A binder to this site on the DUF2508 family protein from Roseburia has to cover a helical surface where nonpolar side chains lie among lysines, glutamate and other polar groups. Burying the first kind is generally favorable, while burying the second costs them their water unless a partner takes its place. All structures and effects described here come from calculations on the interface, and none from experiment.

Target sequence: MFRFFQPEKTNDAHYTVLMNDLHQTAQDLQDAYRNLENVIDPDMIDCCIYELYSVQMRYKFLLASIKKIEDSYTKNPLEVSKS

Starting antibody Fv: VH: EVQLVQSGAEVKKPGESLKISCKGSGYTFTFYSIGWVRQMPGKGLEWMGDIEPLISDTTYSEKFKVQVTISADKSISTAYLQWSSLKASDTAMYYCARLEDDYGGYPHEVFDYWGQGTLVTVSS VL: DIVMTQTPLSLSVTPGQPASISCRSSQSLLHSDGNTYLHWYLQKPGQSPQLLIYKVSNRFSGVPDRFSGSGSGTDFTLKISRVEAEDVGVYYCSQTAGDPLTFGQGTKVEIK

Here is the predicted structure of the unmutated complex.
Amino acid sequence: MFRFFQPEKTNDAHYTVLMNDLHQTAQDLQDAYRNLENVIDPDMIDCCIYELYSVQMRYKFLLASIKKIEDSYTKNPLEVSKS
Amino acid sequence: EVQLVQSGAEVKKPGESLKISCKGSGYTFTFYSIGWVRQMPGKGLEWMGDIEPLISDTTYSEKFKVQVTISADKSISTAYLQWSSLKASDTAMYYCARLEDDYGGYPHEVFDYWGQGTLVTVSS
Amino acid sequence: DIVMTQTPLSLSVTPGQPASISCRSSQSLLHSDGNTYLHWYLQKPGQSPQLLIYKVSNRFSGVPDRFSGSGSGTDFTLKISRVEAEDVGVYYCSQTAGDPLTFGQGTKVEIK
């Protein structure tokens, strides 16, 4: 696999998959909030809380992954330094 | 380049409503929260609240939560700060700023880029 | 609320000399993730604030290396190794370790 030309095309396809997953997960997050607000059965409250946490973690992961890809598009390679 | 451009200065009377804007460009607007910061004349900085535009999730400072409404229109990459009834004590400079988090997904929250400010003057 | 206390509140510096600003928090800024969420901003006269240092010691993009941050727990320091005329303004520390986000009261740096 050649450097900039091939990884960027691969990243674009990967980026598209992550973006679709992000938008779906954002919807799932809104649904999870609504489910927790509407839960009637006290025994189901914990289930709604765990579902909310799971979706929140996925949302944060997807967003962080996409931001890393976008940063690689806009940053000068020499400015990407180790900390 | 990342830019936040705020609406122009406002001169208002007590009791009037006001909505000021902050338009982001040069980045994917929905991926970052926008915070609002007040600076009263001759004073320091106060965080008022922020919004995550993709999911319309708002967080308010306790001090400001009944005084202002924060909103966004992601289709035009714009965040808003709004008063239903201004008071003379609302006279201040208002900044919007973009919140950057660590790539570890933790909330975060450095204000990495700032708008130019909107001066709001409320007097009789 | 986490109270952020800066000292001094005002500082006059001869050009080319070092400057040091202290920031103290009422609670530890160390988060359970191992990061310390203490940041520094500069507001130059007539301008918006700008980010200088994030998470104690990391310089933001474009910030000269004469700016450095250090500290841990509740005690933090911003140092300018050689103050230049363009460094005048008000310096704020800020924390994002707890809710709500808070700022120090500011330190005004002037050239004498």

Binder residues carry H: for the heavy chain or L: for the light chain and are numbered sequentially along each. Target residues have no prefix. In the starting model, CDR-H1 lies against M19, L22, L63, I66, K67 and E70, CDR-H2 covers L22, A26 and Y59, and CDR-H3 reaches K67 and K68. Each variant is made from and compared with the template, the best design so far.

The substitution H:Y103L replaces a CDR-H3 tyrosine that rests against K68. Predicted affinity is about the same, and the template keeps its tyrosine. The leucine only grazes K68, which suggests that close packing on this lysine contributes little.

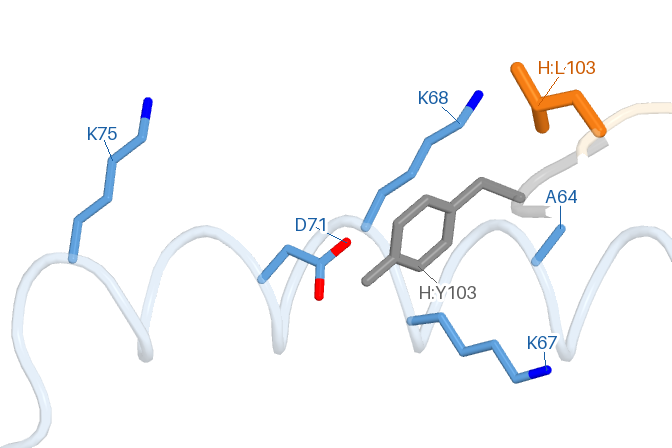
H:Y103L is shown near A64, K67 and K68, with the old side chain gray, the new one orange and target residues blue. These views use one predicted model apiece and draw its polar contacts as dashes; the text follows the consensus of the predictions, so the two can differ.

In CDR-H1, H:F31Q changes a phenylalanine that contacts M19, L22, L63, I66 and E70 and has a backbone hydrogen bond to K67. The variant is predicted to bind worse and is set aside. Its placement on the target is too uncertain to assign contacts, but a polar amide is probably a poor match for this largely nonpolar patch.

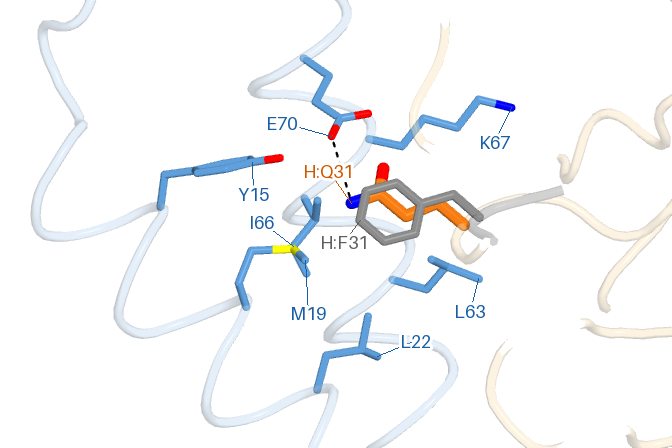
H:F31Q is shown with M19, L22, L63, I66 and E70.

Next door, H:Y32K puts a lysine in place of the tyrosine that lies along K67. Predicted affinity is lower, so the tyrosine stays. No reliable bound structure emerges. Loss of the ring and a new positive charge close to K67 are both plausible causes.

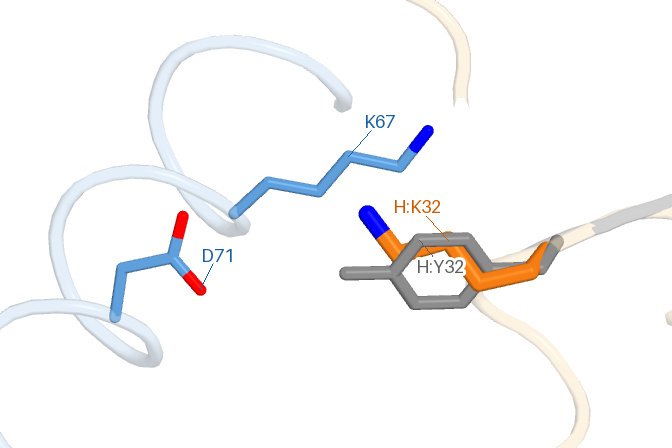
H:Y32K is laid onto the template's pose beside K67 and D71.

H:F31Y adds a hydroxyl to the ring that sits among M19, L22, L63, I66 and E70. This variant is predicted to bind worse than the template and is dropped. The model does not settle on a trustworthy pose, so the reason is conjecture: the patch may have neither room nor a hydrogen-bond partner for the hydroxyl.

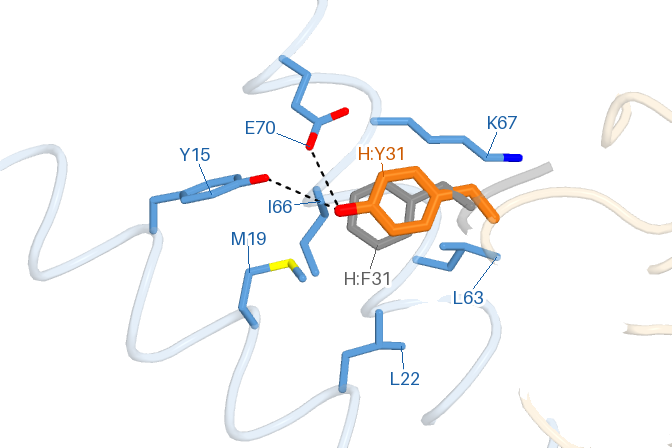
H:F31Y appears among Y15, M19, L22, L63 and I66.

On the light chain, L:L29S alters a CDR-L1 leucine that has no consistent contact with the target. Predicted affinity is essentially unchanged, and the substitution is not kept. The serine makes no lasting contact either, although the binder moves on the target. The position seems to matter little to this interface.

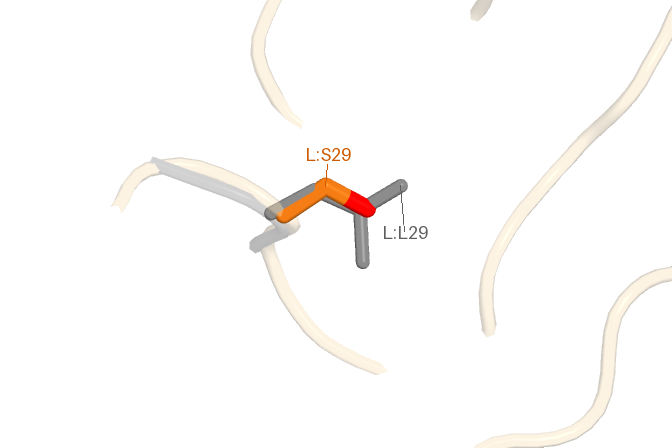
L:L29S is shown with the old binder laid onto the new pose and no target residue close enough to draw.

H:F31L exchanges the aromatic ring against M19, L22, L63, I66 and E70 for a smaller, branched side chain. Predicted affinity is higher, and this variant becomes the template. The leucine touches I66 and E70 and retains the backbone hydrogen bond to K67, while the binder shifts and H:L54 gains contact with H23. Taken with the glutamine and tyrosine results, this suggests that a compact nonpolar residue lets the loops seat better, even though it reaches less of the patch itself.

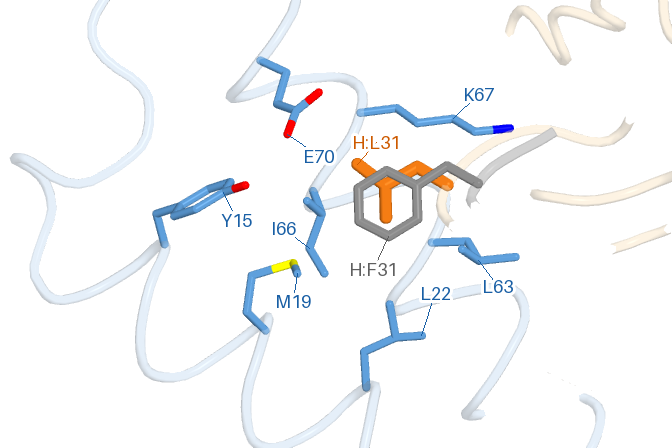
H:F31L is shown with M19, L22, L63, I66, K67 and E70.

In CDR-H2, H:E52D shortens a glutamate that both hydrogen-bonds to Y59 and leans on it. The variant is predicted to bind better, so the aspartate is carried forward. The hydrogen bond survives, while the packing on Y59 and a contact between H:I55 and L29 are absent from this model. The contacts alone do not explain the gain, though a shorter side chain may give up less flexibility to make the same bond.

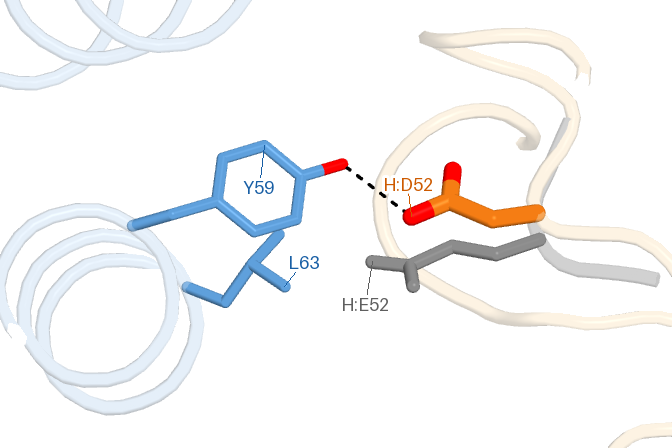
H:E52D is drawn beside Y59 and L63.

H:D52G removes that side chain, and with it the carboxylate bonded to Y59. Predicted affinity is far lower, and the template retains the aspartate. Glycine has no stable contact, the binder changes position, and H:I55 loses both its packing on Y59 and a backbone hydrogen bond to Q30. The bond to Y59, which either acid can make, probably holds CDR-H2 in register.

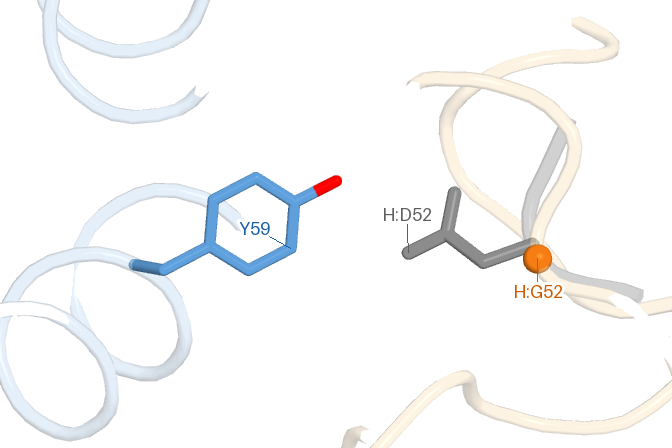
H:D52G is shown next to Y59.

H:Y32F takes the hydroxyl off the CDR-H1 tyrosine lying against K67. The variant is predicted to bind about as well as the template, which stays as it is. Phenylalanine rests on K67 too, implying that the ring does the useful work and the hydroxyl is dispensable.

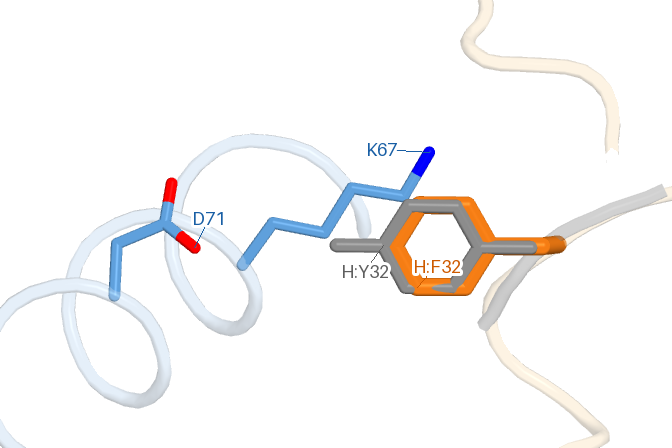
H:Y32F appears with K67 and D71.

H:L54D places a carboxylate where a CDR-H2 leucine meets L22, H23, A26 and Y59. It is predicted to bind far worse and is not adopted. The complex cannot be modelled with confidence. Aspartate is branched much as leucine is, so the likely cost lies in losing nonpolar contact and pushing a charge against a mostly hydrophobic surface.

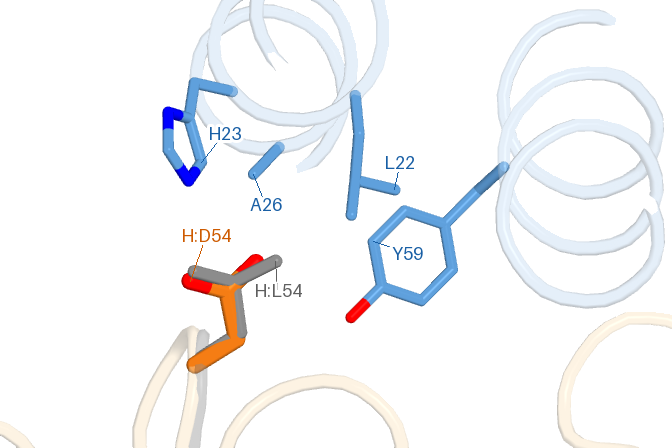
H:L54D is overlaid on the template's pose with L22, H23, A26 and Y59.

One variant combines H:T30E in CDR-H1, where threonine only brushes L63, with H:P107D in CDR-H3, where proline rests against K60. Predicted affinity is higher, and both substitutions enter the template. H:E30 hydrogen-bonds to H23, H:D107 forms a salt bridge with K60, and H:Y103 regains contact with K68. Giving these polar target residues acidic partners plausibly helps, but neither substitution is tested alone, so the credit cannot be divided.

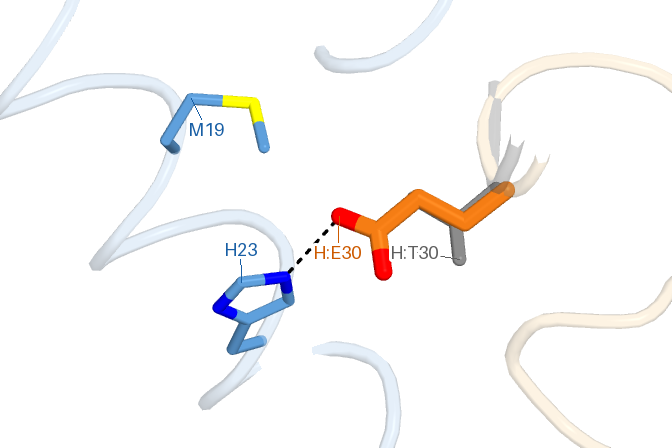
H:T30E is shown with M19 and H23.

H:Y32D swaps the ring that lies along K67 for a short acid. Predicted affinity is much lower, and the tyrosine remains. The aspartate does form a salt bridge with K67, but H:L31 loses contact with I66 and H:Y103 with K68. Since either charge is unfavorable here and phenylalanine is tolerated, the position appears to need a ring against the hydrocarbon part of the lysine. K67 also already has an acidic partner in H:D101.

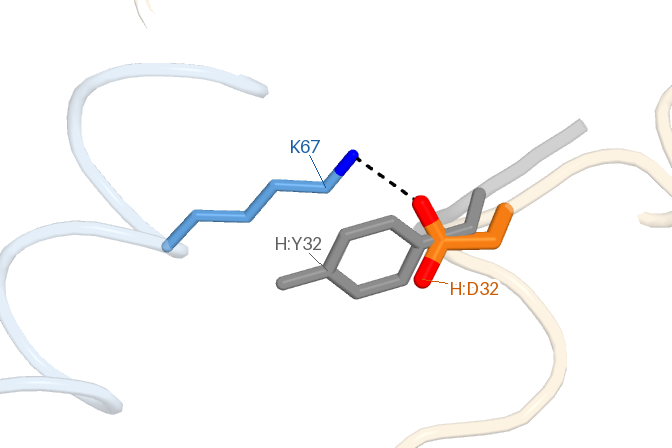
H:Y32D is drawn beside K67.

H:Y27I changes a CDR-H1 tyrosine that makes no persistent contact with the target. The variant is predicted to bind worse and is left behind. Isoleucine does not engage the target either, and the contact between H:Y103 and K68 disappears. That loss is a weak explanation, given how little H:Y103L changes. The tyrosine may instead support the shape of its loop.

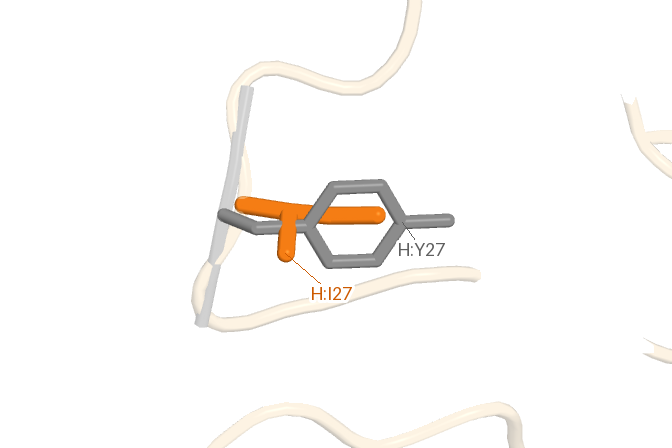
H:Y27I is shown with no target residue near enough to draw.

H:L31D and H:Y103K are made together. The leucine contacts L63 and I66 and has the backbone hydrogen bond to K67, while the tyrosine lies on A64 and K68. The pair is predicted to bind far worse, and neither is kept. There is no dependable pose to inspect. An acid on the nonpolar patch would fit the glutamine result at H:31, but a lysine near K68 could also be repelled, and the effects cannot be separated.

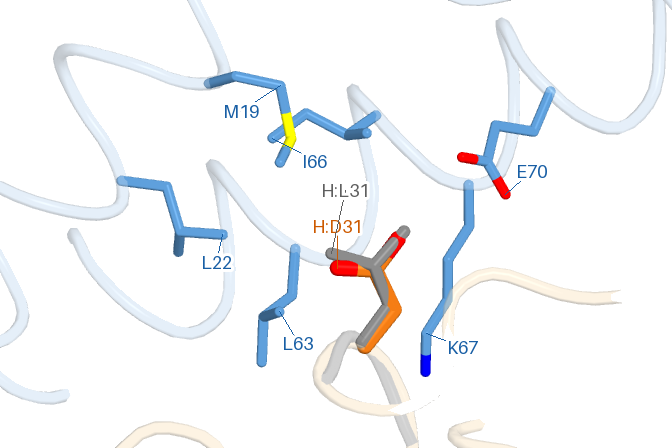
H:L31D is laid onto the template's pose among M19, L22, L63, I66, K67 and E70.

H:G104F adds a ring to a CDR-H3 glycine that only just reaches A64. There is no appreciable change in predicted affinity, so the template keeps the glycine. The phenylalanine settles against F61. Whatever that contact offers may be offset by the loss of glycine's backbone freedom.

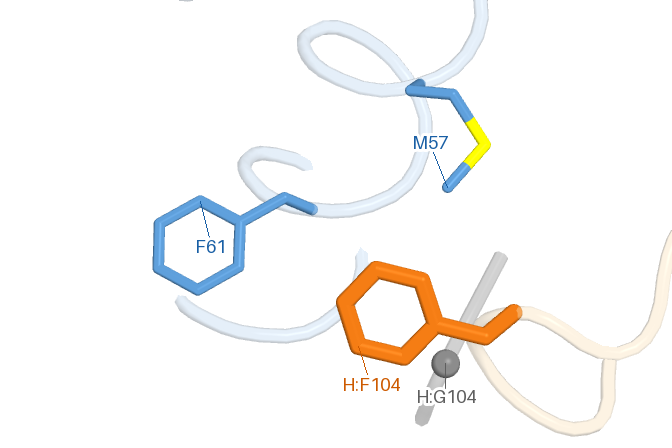
H:G104F appears with M57 and F61.

H:I55L rearranges a CDR-H2 side chain that touches A26 and Y59, and in the same variant H:E100D shortens a CDR-H3 glutamate in marginal contact with K67. Predicted affinity is lower, and the template is unchanged. The binder shifts, with H:L55 contacting A26, L29 and Y59 and making a backbone hydrogen bond to Q30, while H:D100 has no regular partner on the target. These contacts do not account for the decline, and either substitution could be responsible.

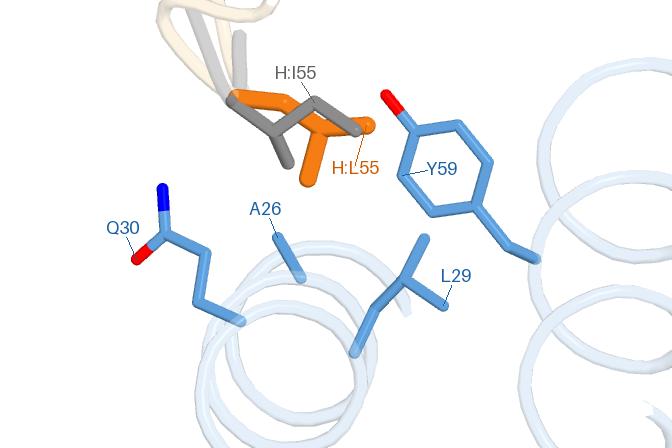
H:I55L is shown with A26, L29, Q30 and Y59.

In CDR-L3, L:A97S adds a hydroxyl to an alanine with no sustained target contact. The variant is predicted to bind much like the template and is not carried forward. The serine likewise finds no firm contact, and H:Y103 slips off K68, which again suggests that this packing is of minor importance.

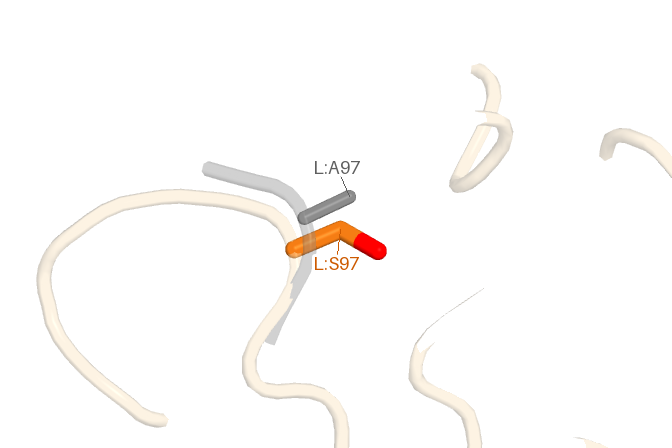
L:A97S is shown without target residues, as none is close enough to draw.

The best design overall carries H:T30E, H:F31L, H:E52D and H:P107D. Its predicted affinity is far higher than that of the starting Fv, and its interface is modelled with moderate confidence.

Final sequence: VH: EVQLVQSGAEVKKPGESLKISCKGSGYTFELYSIGWVRQMPGKGLEWMGDIDPLISDTTYSEKFKVQVTISADKSISTAYLQWSSLKASDTAMYYCARLEDDYGGYDHEVFDYWGQGTLVTVSS VL: DIVMTQTPLSLSVTPGQPASISCRSSQSLLHSDGNTYLHWYLQKPGQSPQLLIYKVSNRFSGVPDRFSGSGSGTDFTLKISRVEAEDVGVYYCSQTAGDPLTFGQGTKVEIK

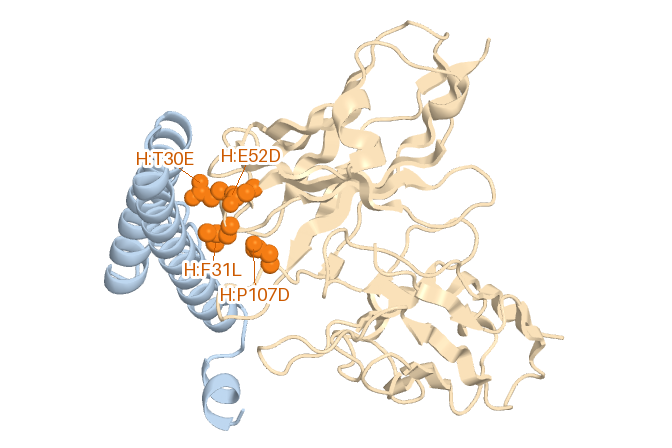
The whole final complex is shown with the target pale blue, the binder pale orange and the side chains that differ from the start as orange spheres.

The predictions favor a heavy-chain interface with a nonpolar center and polar partners around it. At the center, they favor a compact hydrophobic residue at H:31 against L63 and I66, leucine at H:54 against L22, H23, A26 and Y59, and an aromatic ring, tyrosine or phenylalanine, at H:32 along K67. H:I55 adds packing on A26 and Y59. At H:52 they favor an acid that hydrogen-bonds to Y59, with aspartate ahead of glutamate. H:E30 facing H23 and H:D107 facing K60 are favored as a pair. The model also keeps the H:T28 hydrogen bond to E70, the H:D101 salt bridge with K67 and a backbone hydrogen bond from H:G105 to K60, though no variant tests them.

The predictions disfavor polar groups at H:31, a charge at H:32 even when it forms a salt bridge, an acid at H:54, and removal of the side chain at H:52. They also favor keeping H:Y27, despite its lack of a steady contact. Leucine at H:103, phenylalanine at H:104 and the light-chain substitutions tried make little difference. An added contact does not by itself raise predicted affinity here, and the better guide is whether a side chain's size and polarity suit the surface it faces.